Designing a nanobody against a Nocardia helix-turn-helix protein

Arginine, lysine and glutamine are awkward to bind: their side chains are flexible, and their polar tips give up water reluctantly. This site, on a helix-turn-helix domain-containing protein from Nocardia, presented all three among smaller polar and hydrophobic residues. Every structure and binding effect described here came from a prediction model, with no laboratory measurement.

Target sequence: MERRARLRSRTALRDVMQARQMSVRTLAHRAGCGKSMIGLLRSGARTSCSADLAVRITTALSMPADDVFILDPEGAEALTRR

Starting nanobody: QVQLQESGGGLVQAGGSLRLSCAASGNIYSIDEMGWYRQAPGKERELVAGIFDDGDTFYADSVKGRFTISRDNAKNTVYLQMNSLKPEDTAVYYCAVDASTRRNPSYYYQYWGQGTQVTVSS

The predicted pose of the binder on its target:
């Protein structure tokens, strides 16, 4: 069962990455995901991801997940997944 | 200090092609991601395409199959080949690059160009 997360805004990840001078490559490496996924999330072209990835991203940024993402309630993801 | 200069915009009929270029200059030690974004009147700026220093690419769904991003690392230049253009592609196109201005750094900053107008007439 995959819990989902959504960006709080289309610019949320971009603004944090810019403030921390974090590159897409470095964040992808630290979060253990593909560069394309980080690039799409930073741009706002993609606004959702797994909750697990959202936690890994914000951990790599030293941020609480709730400051960047809205996490879906546990157990609801399978019924609303898009 | 990093400066980006876009070129290649213009007016073209639907179905036509354009090629955009963007050269990065200034105090650059390295460039990671380069990309193209666009903003139509009354809309938010949106991703078009991105390319990494190793050649990996990603595209917005609306341009897949029609646009191709490429880069020349020796010239610090990114290109966007735009084919099968539609009126909906009309926008100001901006390039953006993640660049470091320091030797051996892990820190990159995203720099933006001033934009170039692309107008696709029906």
């Amino acid at each position: 069962m995959e819990r989902r997360a959504r960006l709080r805004s289309r610019t949320a990840l971009r603004d944090v990455m810019q403030a921390r001078q974090m590159s897409v490559r470095t964040l992808a490496h630290r979060a253990g995901c593909g560069k394309s996924m980080i690039g799409l999330l930073r741009s706002g072209a993609r606004t959702s991801c797994s909750a697990d990835l959202a936690v890994r991203i914000t951990t790599a940024l030293s941020m609480p997940a709730d400051d960047v993402f809205i996490l879906d309630p546990e157990g609801a993801e399978a019924l609303t997944r898009r | 200090q990093v400066q980006l200069q876009e070129s290649g915009g213009g007016l073209v009929q639907a179905g036509g092609s354009l090629r955009l270029s963007c050269a990065a200059s200034g105090n650059i030690y390295s460039i990671d991601e380069m990309g193209w974004y666009r903003q139509a009147p009354g809309k938010e700026r949106e991703l078009v395409a991105g390319i990494f220093d190793d050649g990996d690419t990603f595209y917005a769904d609306s341009v897949k199959g029609r646009f191709t991003i490429s880069r020349d690392n020796a010239k610090n230049t990114v290109y966007l080949q735009m084919n099968s253009l539609k009126p909906e592609d009309t926008a100001v196109y901006y390039c953006a690059v993640d660049a470091s201005t320091r030797r051996n750094p892990s820190y990159y900053y995203q720099y933006w160009g001033q934009g170039t107008q692309v107008t696709v007439s029906s």

Nanobody numbering is sequential along the chain rather than by an antibody scheme. Substitutions were always in the nanobody, and each design was made from and compared with the parent sequence, meaning the best so far.

Design 1. Introduced into the binder, E33S/T57D gave a lower predicted affinity. No reliable pose emerged. E33 in CDR1 had formed a salt bridge with target R42, which serine cannot replace, while T57 in CDR2 had only grazed target S36. The lost charge pair was the likelier cause, though untested alone.

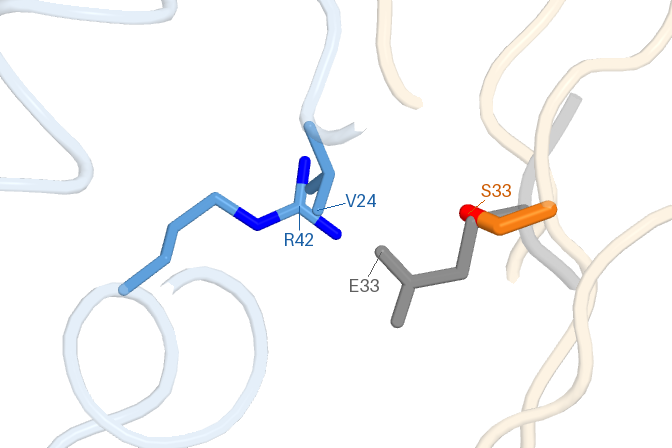
E33S near target V24 and R42, with the old side chain gray, the new one orange and target residues blue. Dashes in these pictures mark polar contacts in a single prediction; some don't hold up in repeat predictions, and the text doesn't count them.

Design 2. Given D32I/F52L/F58G, the model expected greatly diminished binding. It could not place the nanobody confidently. D32 in CDR1 had hydrogen-bonded to the backbone of target R25. In CDR2, F52 had rested on target V24 and K35, and F58 on S36, G39 and L40. A polar anchor and two rings disappeared together.

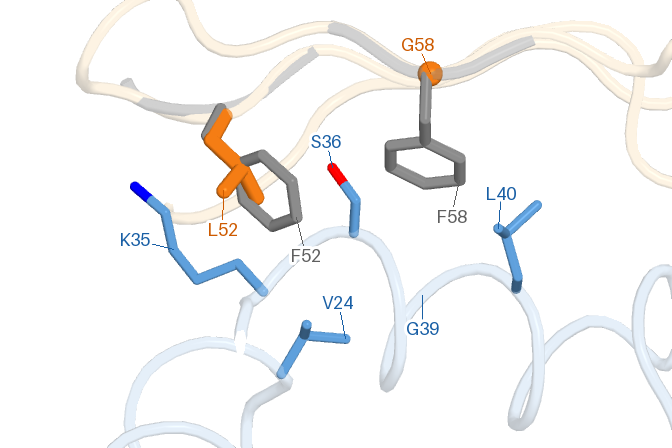
F52L/F58G laid onto the parent pose, with target V24, K35, S36, G39 and L40.

Design 3. F52W/Q110T was likely very detrimental to binding. The pose became uncertain. Tryptophan may have been too bulky against target V24 and K35, but the change in CDR3, where Q110 had made a backbone hydrogen bond to target Q18, was not tested separately.

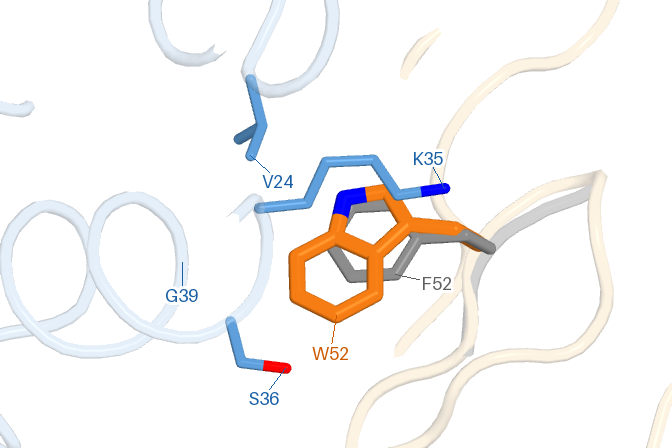
F52W laid onto the parent pose, with target V24, K35, S36 and G39.

Design 4. With Y109E, binding would probably have been compromised. The model found no dependable arrangement. Y109 in CDR3 had lain against target Q18, and a short, charged glutamate presumably could not substitute for that broad ring.

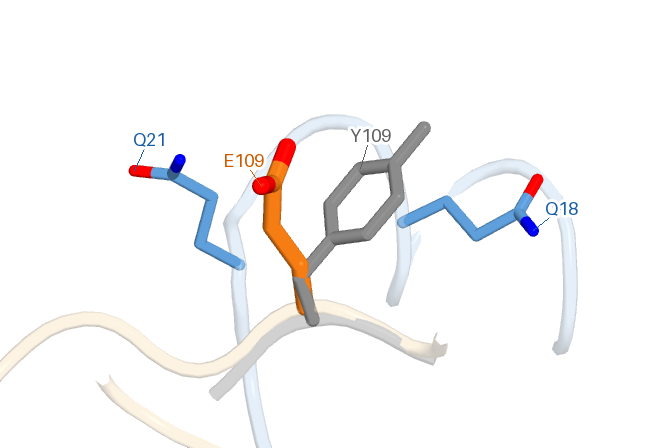
Y109E near target Q18 and Q21.

Design 5. Once introduced, D32W/Q110D gave a much lower predicted affinity. Docking was again uncertain. Tryptophan lacked the carboxylate with which D32 could accept a hydrogen bond from the target R25 backbone, while aspartate added a charge near target Q18. Either could have contributed.

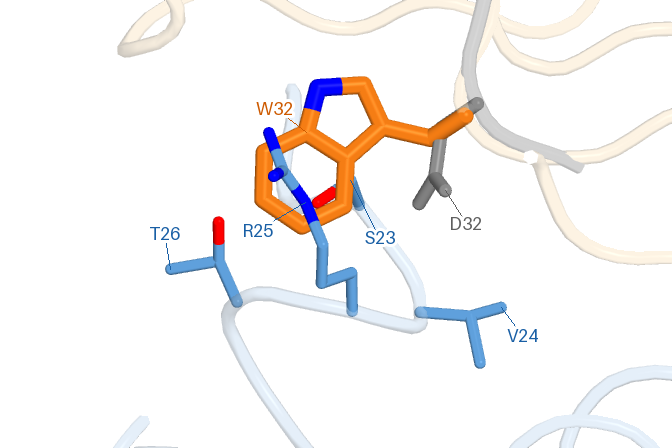
D32W laid onto the parent pose, with target S23, V24, R25 and T26.

Design 6. Given D32Y/E33F/F58I, the model expected far weaker binding. No convincing complex formed. Rings replaced the CDR1 acids that had engaged the target's R25 backbone and R42, a plausible cause, and the effect of isoleucine over target S36, G39 and L40 could not be separated.

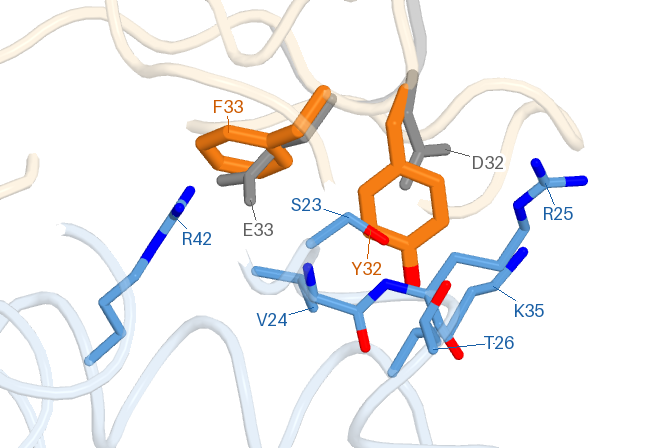
D32Y/E33F laid onto the parent pose, with target residues including R25 and R42.

Design 7. S106G/Y107R/Q110H was likely about neutral for binding. Within CDR3, glycine brushed target Q21 as serine had, and arginine leaned on Q21 as tyrosine had. H110 lost the backbone hydrogen bond to target Q18, only skimming Q18 and R42. The ring at 107 therefore seemed dispensable.

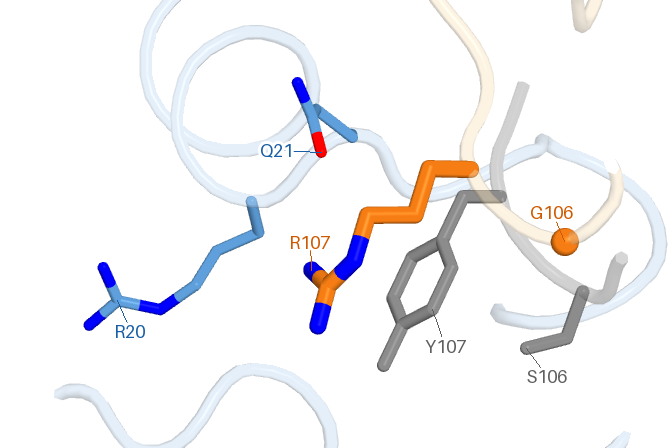
Y107R/S106G near target R20 and Q21.

Design 8. With Y107G, binding would probably have been greatly improved. Glycine gave up almost all of tyrosine's contact with target Q21, but nanobody N104 gained a hydrogen bond to that residue. Removing the side chain may have given the loop room or flexibility to pair the two amides. This became the parent sequence.

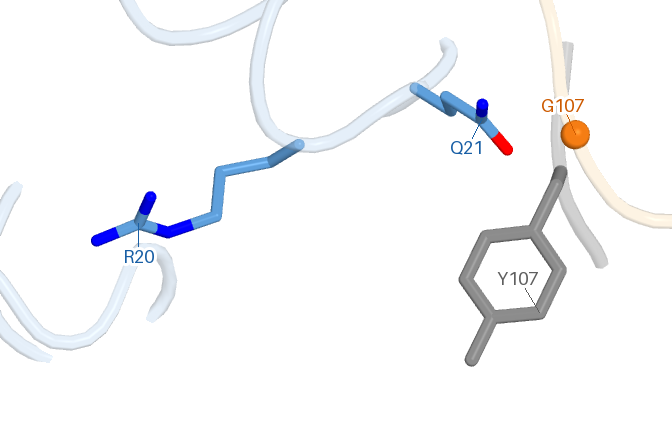
Y107G near target R20 and Q21.

Design 9. Introduced into this parent, G107H lowered the predicted affinity. Histidine both packed against and hydrogen-bonded to target Q21, yet the bond from nanobody N104 vanished. A new contact could apparently cost more than it earned, so glycine stayed.

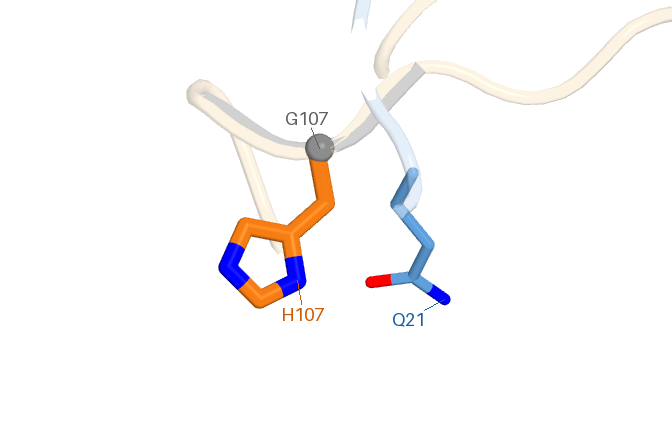
G107H beside target Q21.

Design 10. Given E33R/F52I, the model expected sharply diminished binding. The nanobody adopted a different pose. R33 hydrogen-bonded to the backbone of target G32 and lay along G32, C33 and G34, while I52 met target H29 and K35. Turning the acidic partner of target R42 into a like charge plausibly drove the move.

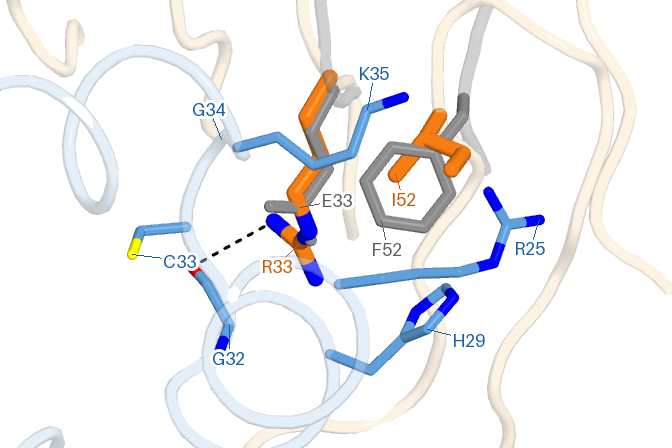
E33R/F52I with the old binder laid onto the new pose, near target H29, G32, C33, G34 and K35.

Design 11. D53W/F58Y was likely beneficial for binding. In CDR2, position 53 traded a salt bridge with target R25 for packing against R25 and K35, whose long carbon chains suit an indole ring. Y58 kept phenylalanine's contacts. Nanobody F52 also reached target S36, and D56 settled against K35. Both substitutions entered the parent sequence, sharing the credit.

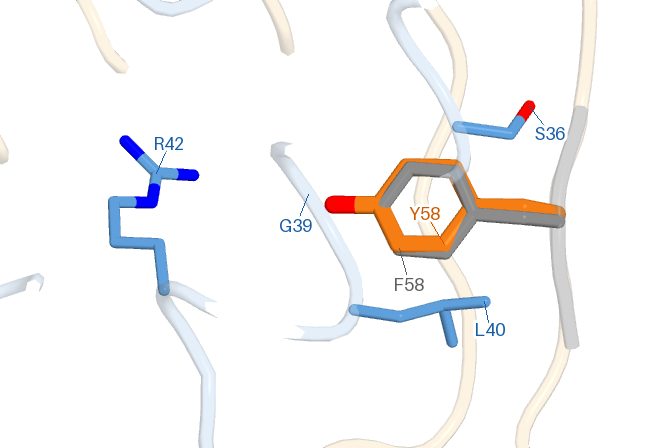
F58Y against target S36, G39, L40 and R42.

Design 12. With D32S/Y59H/N104Q, binding would probably have been badly compromised. The pose lost its definition. D32 had by now been touching target S23 and hydrogen-bonding to the V24 and R25 backbone, whereas Y59 in CDR2 scarcely reached target L40. Shortening the D32 anchor or lengthening the N104 link to target Q21 could each have mattered.

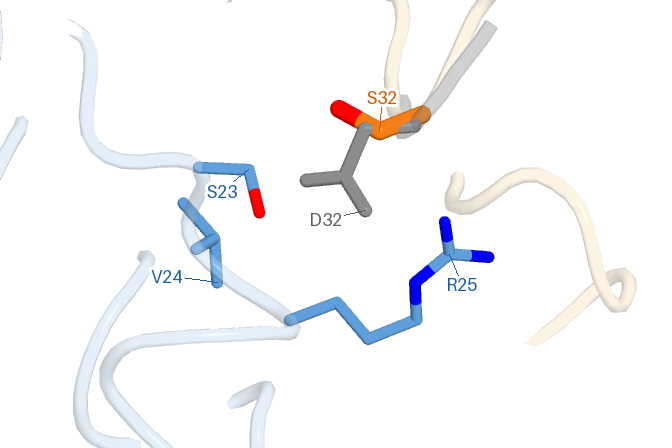
D32S near target S23, V24 and R25.

Design 13. Once introduced, W53E left the predicted affinity about the same. Glutamate restored a salt bridge with target R25, and nanobody Y109 gained packing and a hydrogen bond with Q21. Against that, D32 lost its contacts with target S23 and V24, and F52 lost S36. Charge pairing and ring packing seemed comparable solutions, and W53 remained.

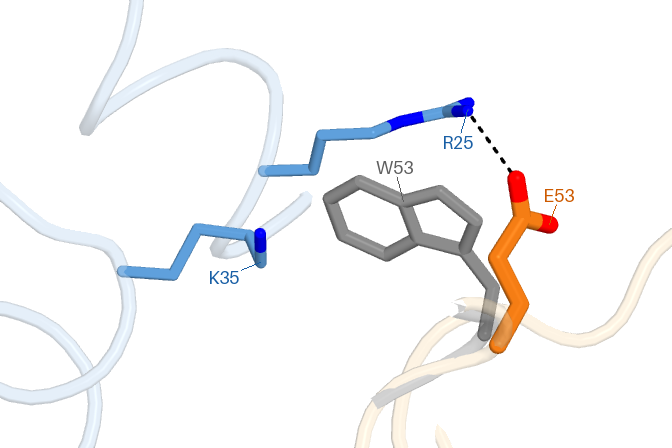
W53E near target R25 and K35.

Design 14. Given D32N/D98Y, the model expected much poorer binding. It offered no trustworthy pose. D98 in CDR3 had been a second salt-bridge partner for target R42, and asparagine kept the shape of D32 without its charge. Losing two acids against this basic surface was probably costly.

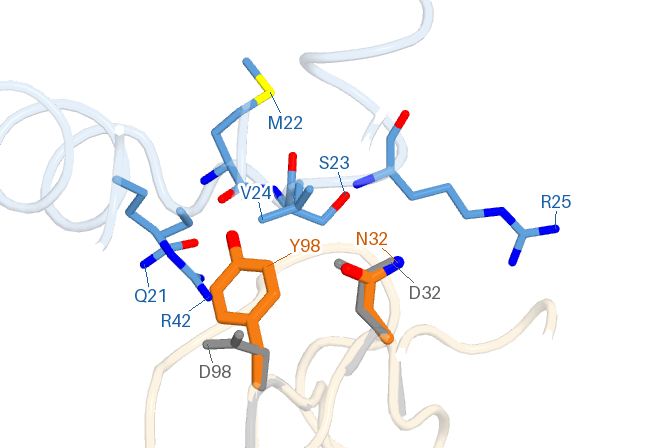
D32N/D98Y laid onto the parent pose, with target residues including V24, R25 and R42.

Design 15. W53Y/Y108R was likely very detrimental to binding. In CDR3, R108 kept tyrosine's backbone-to-backbone hydrogen bond with target Q21 and its packing on S23. However, Y53 made no lasting contact, and nanobody D32 lost its hold on target S23, V24 and R25. Either the smaller ring or the added positive charge might have unsettled that anchor.

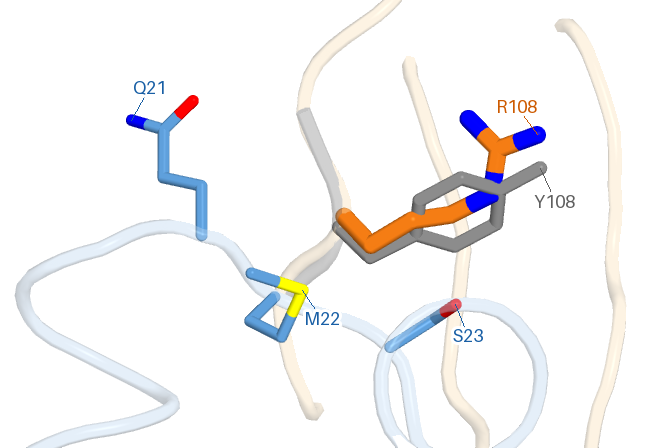
Y108R beside target Q21, M22 and S23.

Design 16. With D32E/G107M/Y108T, binding would probably have been far weaker. The longer E32 exchanged backbone hydrogen bonds for a salt bridge with target R25. M107 lay on target Q21, and T108 kept S23 but lost the backbone bond to Q21. The N104 bond and Y109 packing on target Q18 also disappeared, and nanobody R45 approached the like-charged target R14.

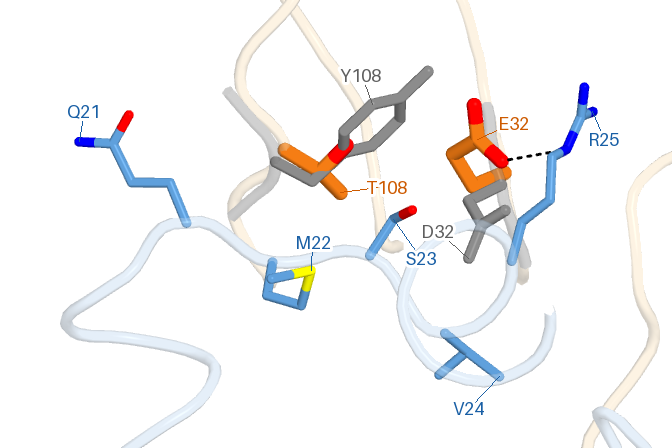
D32E/Y108T near target Q21, M22, S23, V24 and R25.

Design 17. Introduced together, W53A/N104Y/G107S reduced the predicted affinity. Neither A53 nor Y104 held a steady contact, although S107 touched and hydrogen-bonded to target Q21. Nanobody D32, F52 and D56 also lost contacts with target V24, S36 and K35, respectively. Serine apparently could not offset these losses.

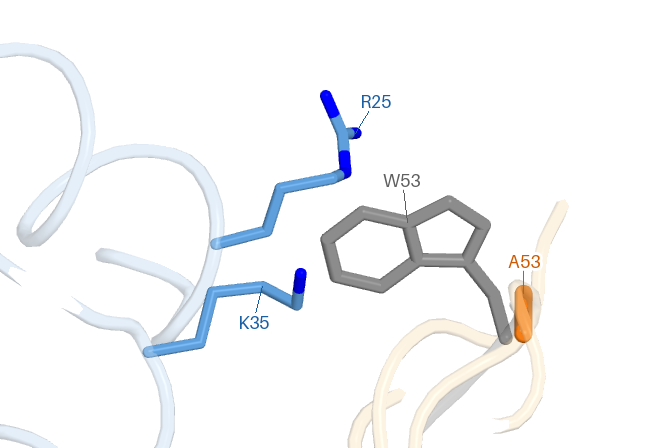
W53A near target R25 and K35.

Design 18. Given Y58I/Y108F/Q110T, the model expected improved binding. I58 and F108 preserved their predecessors' contacts, suggesting that neither hydroxyl was needed. Q110 had been only skimming the target, whereas T110 hydrogen-bonded to R14 and regained the backbone bond to Q18. Framework Y37 also bonded to target R14, while D32 and F52 added packing on V24 and G39. All three substitutions were kept, none individually credited. F58I and Q110T had appeared in poorer designs, so their partners or background evidently mattered.

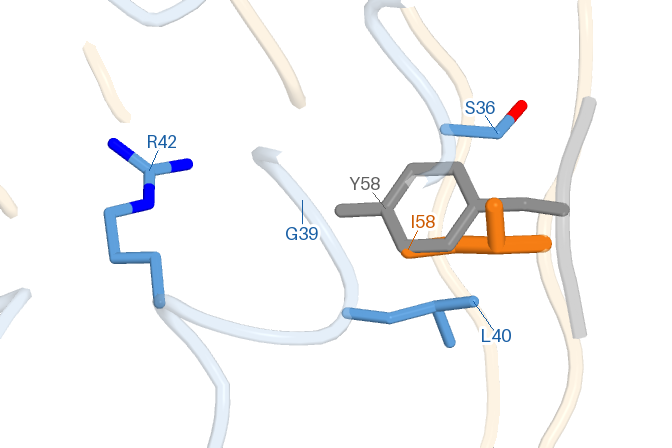
Y58I against target S36, G39, L40 and R42.

Design 18 was the best overall, with a confidently modelled interface and far better predicted binding than the start. It carried D53W/F58I/Y107G/Y108F/Q110T.

Final nanobody: QVQLQESGGGLVQAGGSLRLSCAASGNIYSIDEMGWYRQAPGKERELVAGIFWDGDTIYADSVKGRFTISRDNAKNTVYLQMNSLKPEDTAVYYCAVDASTRRNPSGFYTYWGQGTQVTVSS

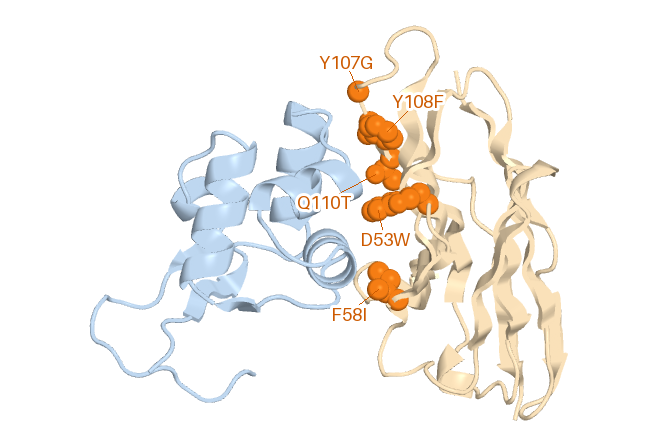
The final complex, with the target pale blue, the binder pale orange and side chains that differ from the start as orange spheres.

The predictions favored acids facing this target's basic residues: nanobody E33 and D98 for R42, D98 also for R14, D54 and D56 for K35, and framework E44 for R10. They favored a short aspartate at 32 against the target's V24 and R25 backbone, although that position was never changed alone. Packing came from phenylalanine at 52, a sizeable side chain such as isoleucine at 58, and framework Y37, L47 and W112. Position 53 accepted tryptophan or glutamate beside target R25.

In CDR3, the predictions favored glycine at 107 with N104 bonding to target Q21, rings at 108 and 109, and threonine at 110 near target R14 and Q18. They disfavored designs that removed or reversed the anchoring acids, replaced F52, put glutamate at 109, or restored a side chain at 107.